Q: The target is the outer-membrane lipoprotein LolB from Shewanella amazonensis. How does this 90-residue minibinder sit on it?

Target: CSVTPKVALQPVSVENASDAKAWELKGKLLIRTNGDKVSANLFWLNTPDNAELRLTSMLGTTVLLLTQNRDGATLEVDGKRYSDLSPQRLLDGLSGFTLPIDALPFWITGQPMAGDEVEFDTLNRPKTIISADGEWTINISSWQTQSGAPVPRMLELTHASAVIKLQTNEWQALANATGSKGAR

Starting binder: SDDDAADDDMGKPSPAQLRRLVRRALRNKSKNPLIVLIQYKNALSGFDYIIEQLEKAGAKKSKADAKEAKEGRAEFVRIMERKLARLRAQ

Modelled complex:
């Protein structure tokens, strides 16, 4: 159990997902590869100083935990722990499964990265994003409002070796408490 | 077109859904340890849910079914741990 005092992050509303300096996401991840189909629950906390991405079974048993801070990244999977300065290198080390960890925070909120190709829907929101390197195609099939901002509800990432569907159930923008006294 | 949002892979499987999860995990020839691990843990979650429901029902039939499910769970664990061990050695 952690007892470390910390600056509290509070839920906030934002006009656009790009305005959030910190956020958390809860969702469901479906992976299809080589005839396999699996699903897992996804929790993702992203702050300026730290990140935590956790895949769990449907009852909450952790399958994979990726954490990152200023000193580097740690991947815990299958009872083993790996460390590297690059979270992408850690994920690339997993046989047959890679998430594009640097781009995904943007794509899951409908934000193209520099060099991405974008097709827009009739409401001028991204519908299809093709990564700059051409390796990933992202299709956004529906949208919702979370923390006051439009964000994708359902998106599908297609790569030569896998299709990953992400359903975002909650996306909560976070900020340092203003006016909060931190009474813990 | 996709029906995954209400997919029966989520949290509370029926007995038929659990059988499908277990069958898929046992038959899967994937060399990807993460895929196999996810299948394994999801099926275990399904076993635990079904066993809990059977134990809560309290009838003699339900208690016998829970015992059978526990035995099936133990066998599944043994098989899947062996499969994962083989993949780790590769």
């Amino acid at each position: 159990c952690s007892v470390t005092p910390k600056v509290a992050l509070q839920p906030v509303s934002v006009e656009n997902a790009s305005d959030a300096k910190a956020w958390e996401l809860k969702g469901k991840l479906l992976i299809r590869t080589n005839g396999d189909k699996v699903s897992a629950n996804l929790f993702w906390l992203n702050t300026p100083d730290n990140a935590e991405l956790r895949l769990t079974s449907m009852l909450g048993t952790t399958v994979l935990l990726l954490t990152q801070n200023r000193d580097g990244a740690t991947l815990e999977v299958d009872g083993k722990r790996y460390s590297d300065l690059s979270p992408q290198r850690l994920l690339d080390g997993l046989s047959g499964f890679t998430l594009p960890i640097d781009a995904l925070p943007f794509w899951i909120t409908g934000q193209p990265m520099a060099g991405d190709e974008v097709e827009f829907d009739t409401l001028n929101r991204p519908k299809t994003i093709i990564s700059a390197d051409g390796e990933w195609t992202i299709n956004i099939s529906s949208w919702q409002t979370q923390s006051g901002a439009p964000v994708p509800r359902m998106l599908e990432l297609t790569h030569a070796s896998a299709v990953i569907k992400l359903q975002t159930n909650e996306w909560q923008a976070l900020a340092n408490a203003t006016g909060s006294k931190g009474a813990r | 077109s996709d029906d995954d949002a209400a997919d029966d892979d989520m949290g509370k499987p029926s007995p038929a859904q659990l059988r499908r999860l277990v069958r898929r995990a046992l038959r899967n020839k994937s060399k990807n340890p993460l895929i196999v691990l996810i299948q394994y843990k999801n099926a275990l979650s399904g076993f635990d849910y079904i066993i809990e429901q059977l134990e809560k029902a309290g009838a003699k039939k339900s208690k016998a079914d829970a015992k059978e499910a526990k035995e099936g769970r133990a066998e599944f664990v043994r098989i899947m741990e062996r499969k994962l061990a083989r993949l780790r050695a590769q």

A: Binder helix 3 lies across target V38, V63 and L64 and reaches the target's S57–L59 loop, while acidic helix 1 pairs with target K37 and K165. All structures and binding effects here come from computation, not measurement. Each step is compared with the parent sequence, the best design so far.

Q: What does the swap A5D do in binder helix 1?

A: It ranks worse. Alanine has no steady contact, whereas aspartate meets target L30 and forms salt bridges with R32 and K37. Binder D7 loses its own bridge to K37, so the acids may be competing.

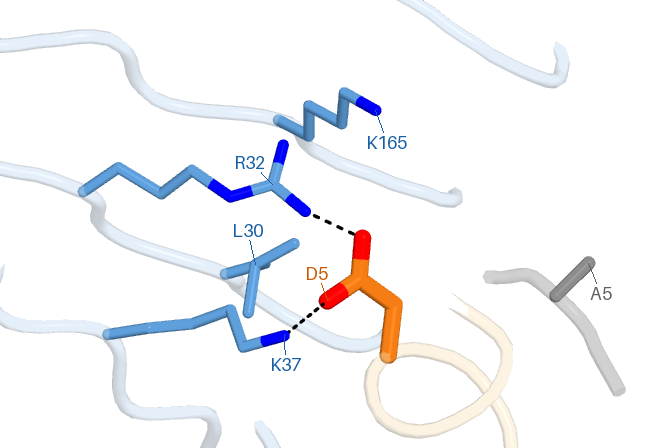
A5D, with the old side chain gray, the new one orange, and target L30, R32, K37 and K165 blue. Here and below, any dashes link polar atoms that lie close in one sampled model; some don't hold up in repeat predictions, and the text doesn't count them.

Q: What about D4E with D48F?

A: The ranking is about the same. The longer acid trades target L30 and K165 for a salt bridge with R32. Binder position 48, in helix 3, only grazes target L59 either way.

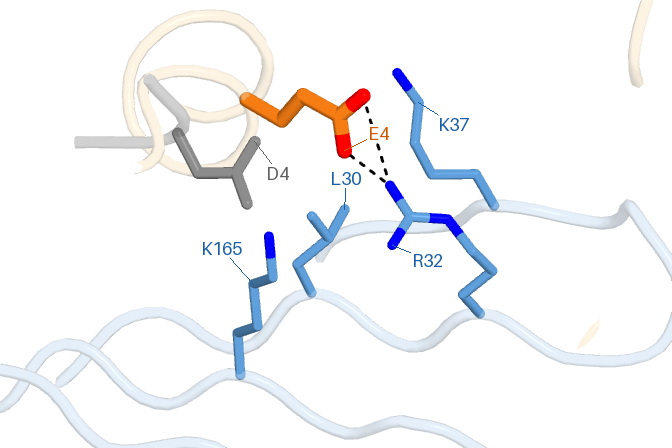
D4E beside target L30, R32, K37 and K165.

Q: And D4E alone?

A: It is a slightly poorer predicted binder. Glutamate again leaves target L30 and K165 for R32, and binder N42 loses its hydrogen bond to the target M58 backbone. The new bridge may not quite repay those losses.

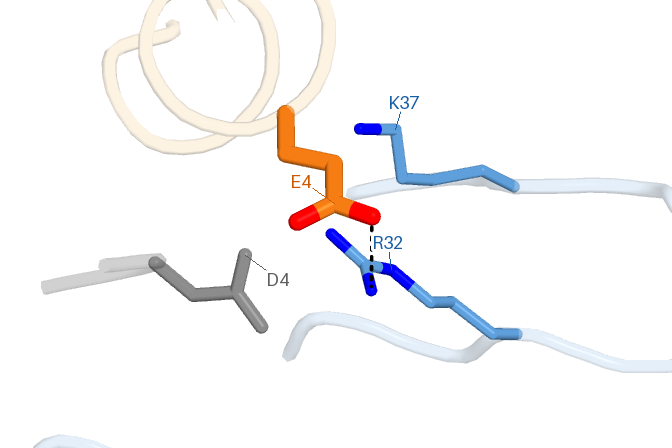
D4E with target R32 and K37.

Q: How does M10W fare, in the loop after helix 1?

A: Predicted affinity hardly changes. Methionine only brushes target M58, while tryptophan rests against K28, S39, A40 and N41. The contacts don't explain why that extra packing earns nothing.

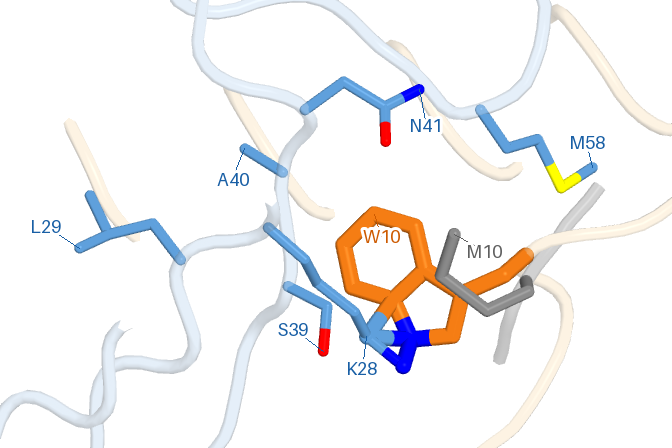
M10W among target K28, S39, A40, N41 and M58.

Q: What happens with D4Y?

A: It ranks about level with the parent sequence. Tyrosine keeps target L30, adds M154 and Q167, and hydrogen-bonds to the K28 backbone, perhaps just offsetting the lost salt bridge to K165.

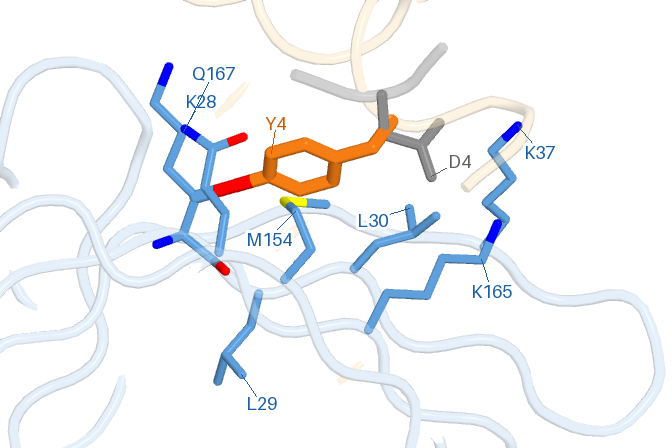
D4Y near target K28, L30, M154, K165 and Q167.

Q: Suppose D9N, I38L and S45D come together?

A: That step ranks far better and becomes the parent sequence. In helix 3, L38 extends from target V38 to A40 and V63. D45 keeps serine's hydrogen bond to target S57 and adds bonds to the M58 and L59 backbone, whose amide groups plausibly suit a carboxylate. Binder position 9 has no steady partner before or after, though no swap is isolated here.

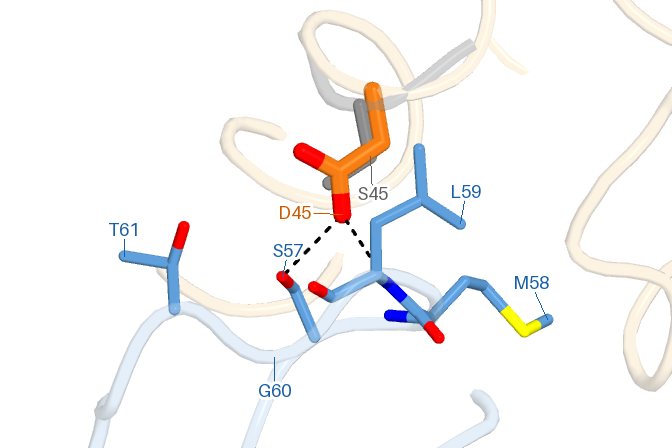
S45D at the target loop from S57 to T61.

Q: From there, what do R24D, L37V and L38H do?

A: They are computed to be highly unfavorable. In the parent sequence, R24 of helix 2 touches target K37, L37 meets target V63 and D78, and L38 covers target V38, A40 and V63. The variant cannot be placed reliably, so its contacts are unknown. Polar histidine may suit that hydrophobic patch poorly, but any of the swaps could contribute.

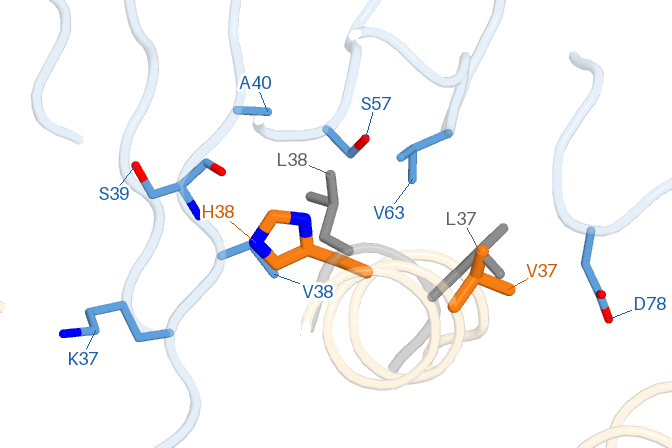
L38H and L37V with target V38, A40, V63 and D78.

Q: And N9V, Q39Y and D45Q?

A: This is a far poorer predicted binder. V9 only skims target M58, and Y39 in helix 3 keeps glutamine's contacts while adding a hydrogen bond to target D36. Q45 still touches target L59 but loses the hydrogen bonds to S57, M58 and L59, the likeliest cost among these changes.

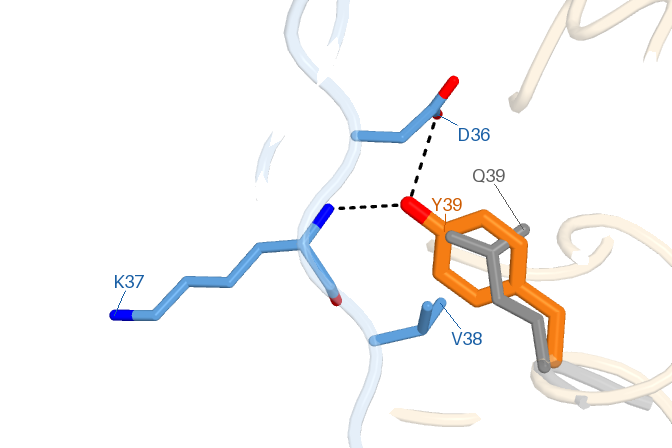
Q39Y beside target D36, K37 and V38.

Q: What does N9L do by itself?

A: The computed effect is roughly neutral. Unlike the unengaged asparagine, leucine settles against target K28, L29, L30, M154 and K165. Binder N28, I35 and Q39 lose contacts elsewhere, possibly cancelling the gain.

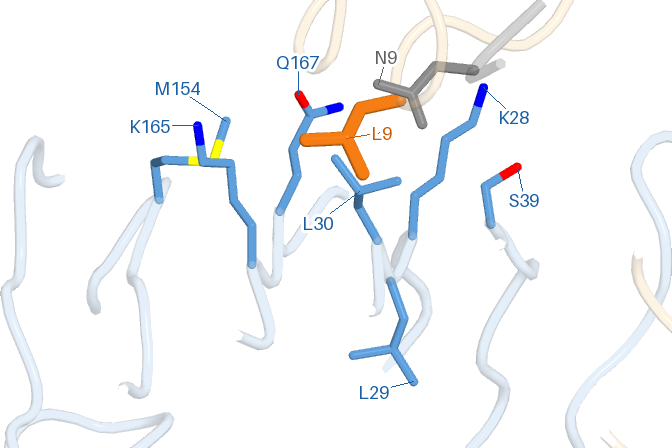
N9L among target K28, L29, L30, M154 and K165.

Q: How about R24Y with K31N?

A: Little change in affinity is expected. Tyrosine stays against target K37 and removes a pairing of like charges, to no evident benefit. Binder loop position 31 remains at the fringe of target S95.

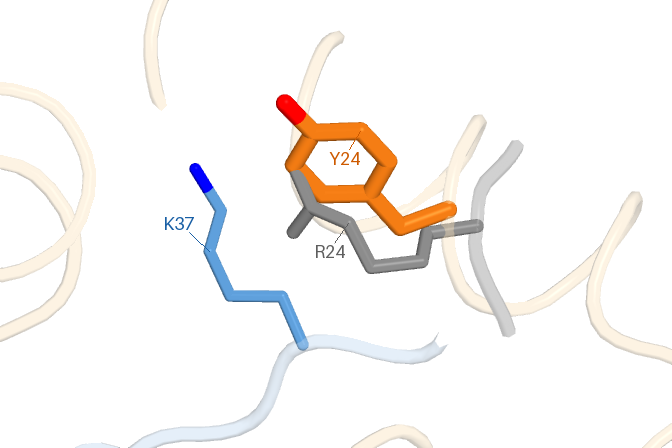
R24Y next to target K37.

Q: What comes of L38I with D45E?

A: The pair is expected to reduce affinity. Isoleucine touches the same target residues as leucine. Glutamate keeps hydrogen bonds to target S57 and L59 and adds T61, but loses the M58 backbone bond, suggesting that the longer acid fits this loop less well.

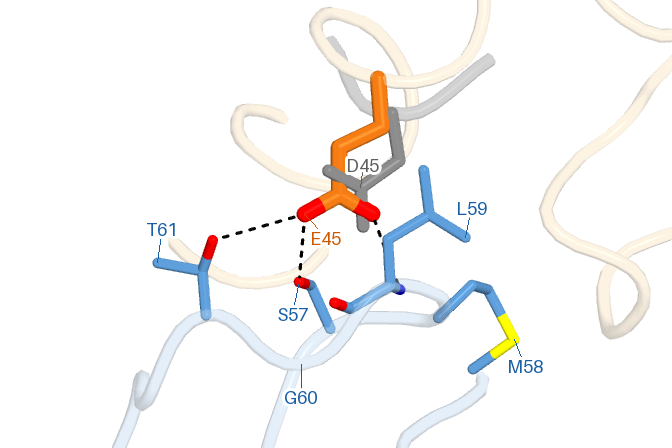
D45E with target S57, M58, L59 and T61.

Q: And N32Y, in the loop before helix 3?

A: It ranks much like the parent sequence. Tyrosine keeps contact with target L94 and S95 and adds G96, but gives up asparagine's hydrogen bond to the S95 backbone, apparently an even exchange.

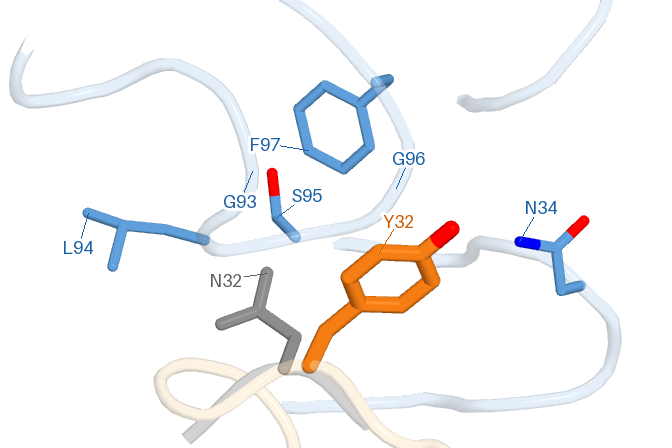
N32Y near target L94, S95 and G96.

Q: What do D8M and K41H do?

A: Together they are expected to enhance affinity, and both enter the parent sequence. D8 in helix 1 scarcely reaches target L30 and S39, whereas methionine lies across K28, L29, L30, K165, L166 and Q167. A flexible nonpolar chain probably suits these strands, where even lysines offer hydrocarbon stems. In helix 3, position 41 shifts from target V63 to T61, and its share cannot be separated.

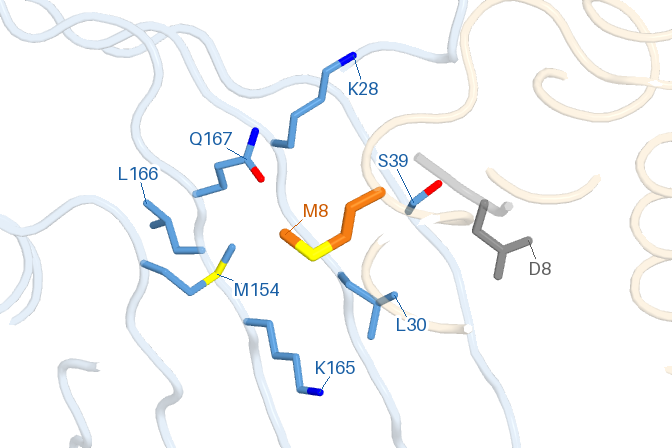
D8M among target K28, L30, K165, L166 and Q167.

Q: How do N32M and L34Y fare?

A: This step is computed to be unfavorable. M32 loses the hydrogen bond to the target S95 backbone. Y34, early in helix 3, keeps target L64 and F97 but loses L55 and L94. Since N32Y sheds the same bond without penalty, the likelier cause is a bulky, polar-tipped ring in leucine's hydrophobic site.

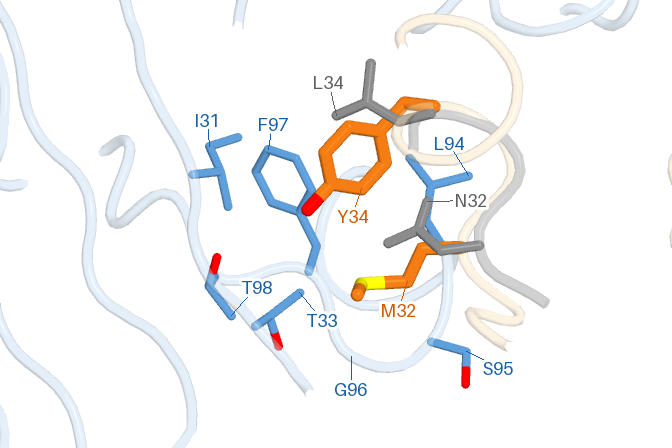
L34Y and N32M with target L94, S95, G96 and F97.

Q: What about N28S, in the loop after helix 2?

A: It ranks slightly better and is carried forward. Asparagine hardly meets target D36, while serine hydrogen-bonds to it, as binder Q39 now does too. The small hydroxyl may fit more easily beside that carboxylate.

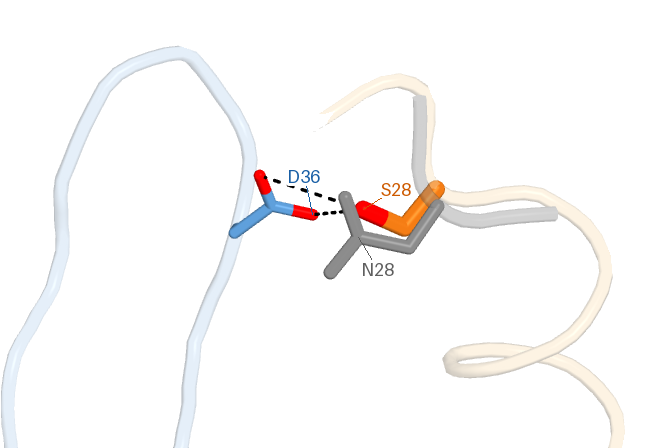
N28S beside target D36.

Q: And N32D with L38I?

A: The ranking barely moves, so the parent sequence stays. D32 hydrogen-bonds to target S95 and the G96 backbone in place of the S95 backbone. I38 keeps target V38 but loses A40 and V63. Unless D32 compensates, isoleucine is tolerable, which hints that position 45 matters more in the earlier steps that change both 38 and 45.

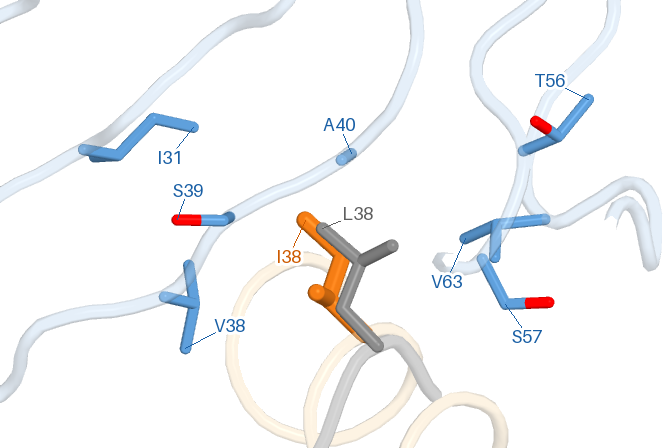
L38I with target V38, A40 and V63.

Q: Which design ranks best overall?

A: The one carrying D8M, D9N, N28S, I38L, K41H and S45D. It is a far better predicted binder than the start, with a confidently modelled interface.

Final binder: SDDDAADMNMGKPSPAQLRRLVRRALRSKSKNPLIVLLQYHNALDGFDYIIEQLEKAGAKKSKADAKEAKEGRAEFVRIMERKLARLRAQ

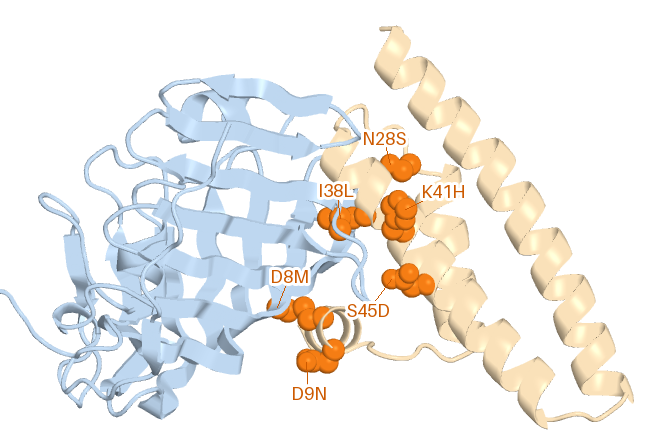
The final complex, with the target pale blue, the binder pale orange and side chains that differ from the start as orange spheres.

Q: So what does this target want from a binder?

A: The predictions favor an aliphatic face on helix 3: L34 against target L55, L64 and F97, with I35, L37 and L38 over the strands bearing target V38 and V63. Beside it they favor short polar side chains, especially D45 at the target's S57–L59 loop, with N42 bonding to nearby backbone and S28 adding a little at target D36. On helix 1, they favor nonpolar M8 on the strands around target L30, while D4 and D7 pair with the target's basic residues.

They disfavor an extra acid at binder position 5 and, mildly, a lone swap to glutamate at 4. Glutamine or glutamate at 45, tyrosine at 34 and histidine at 38 also look worth avoiding, though each appears only alongside other swaps. Extra contact alone, as with binder Y4, L9 or W10, brings no predicted gain.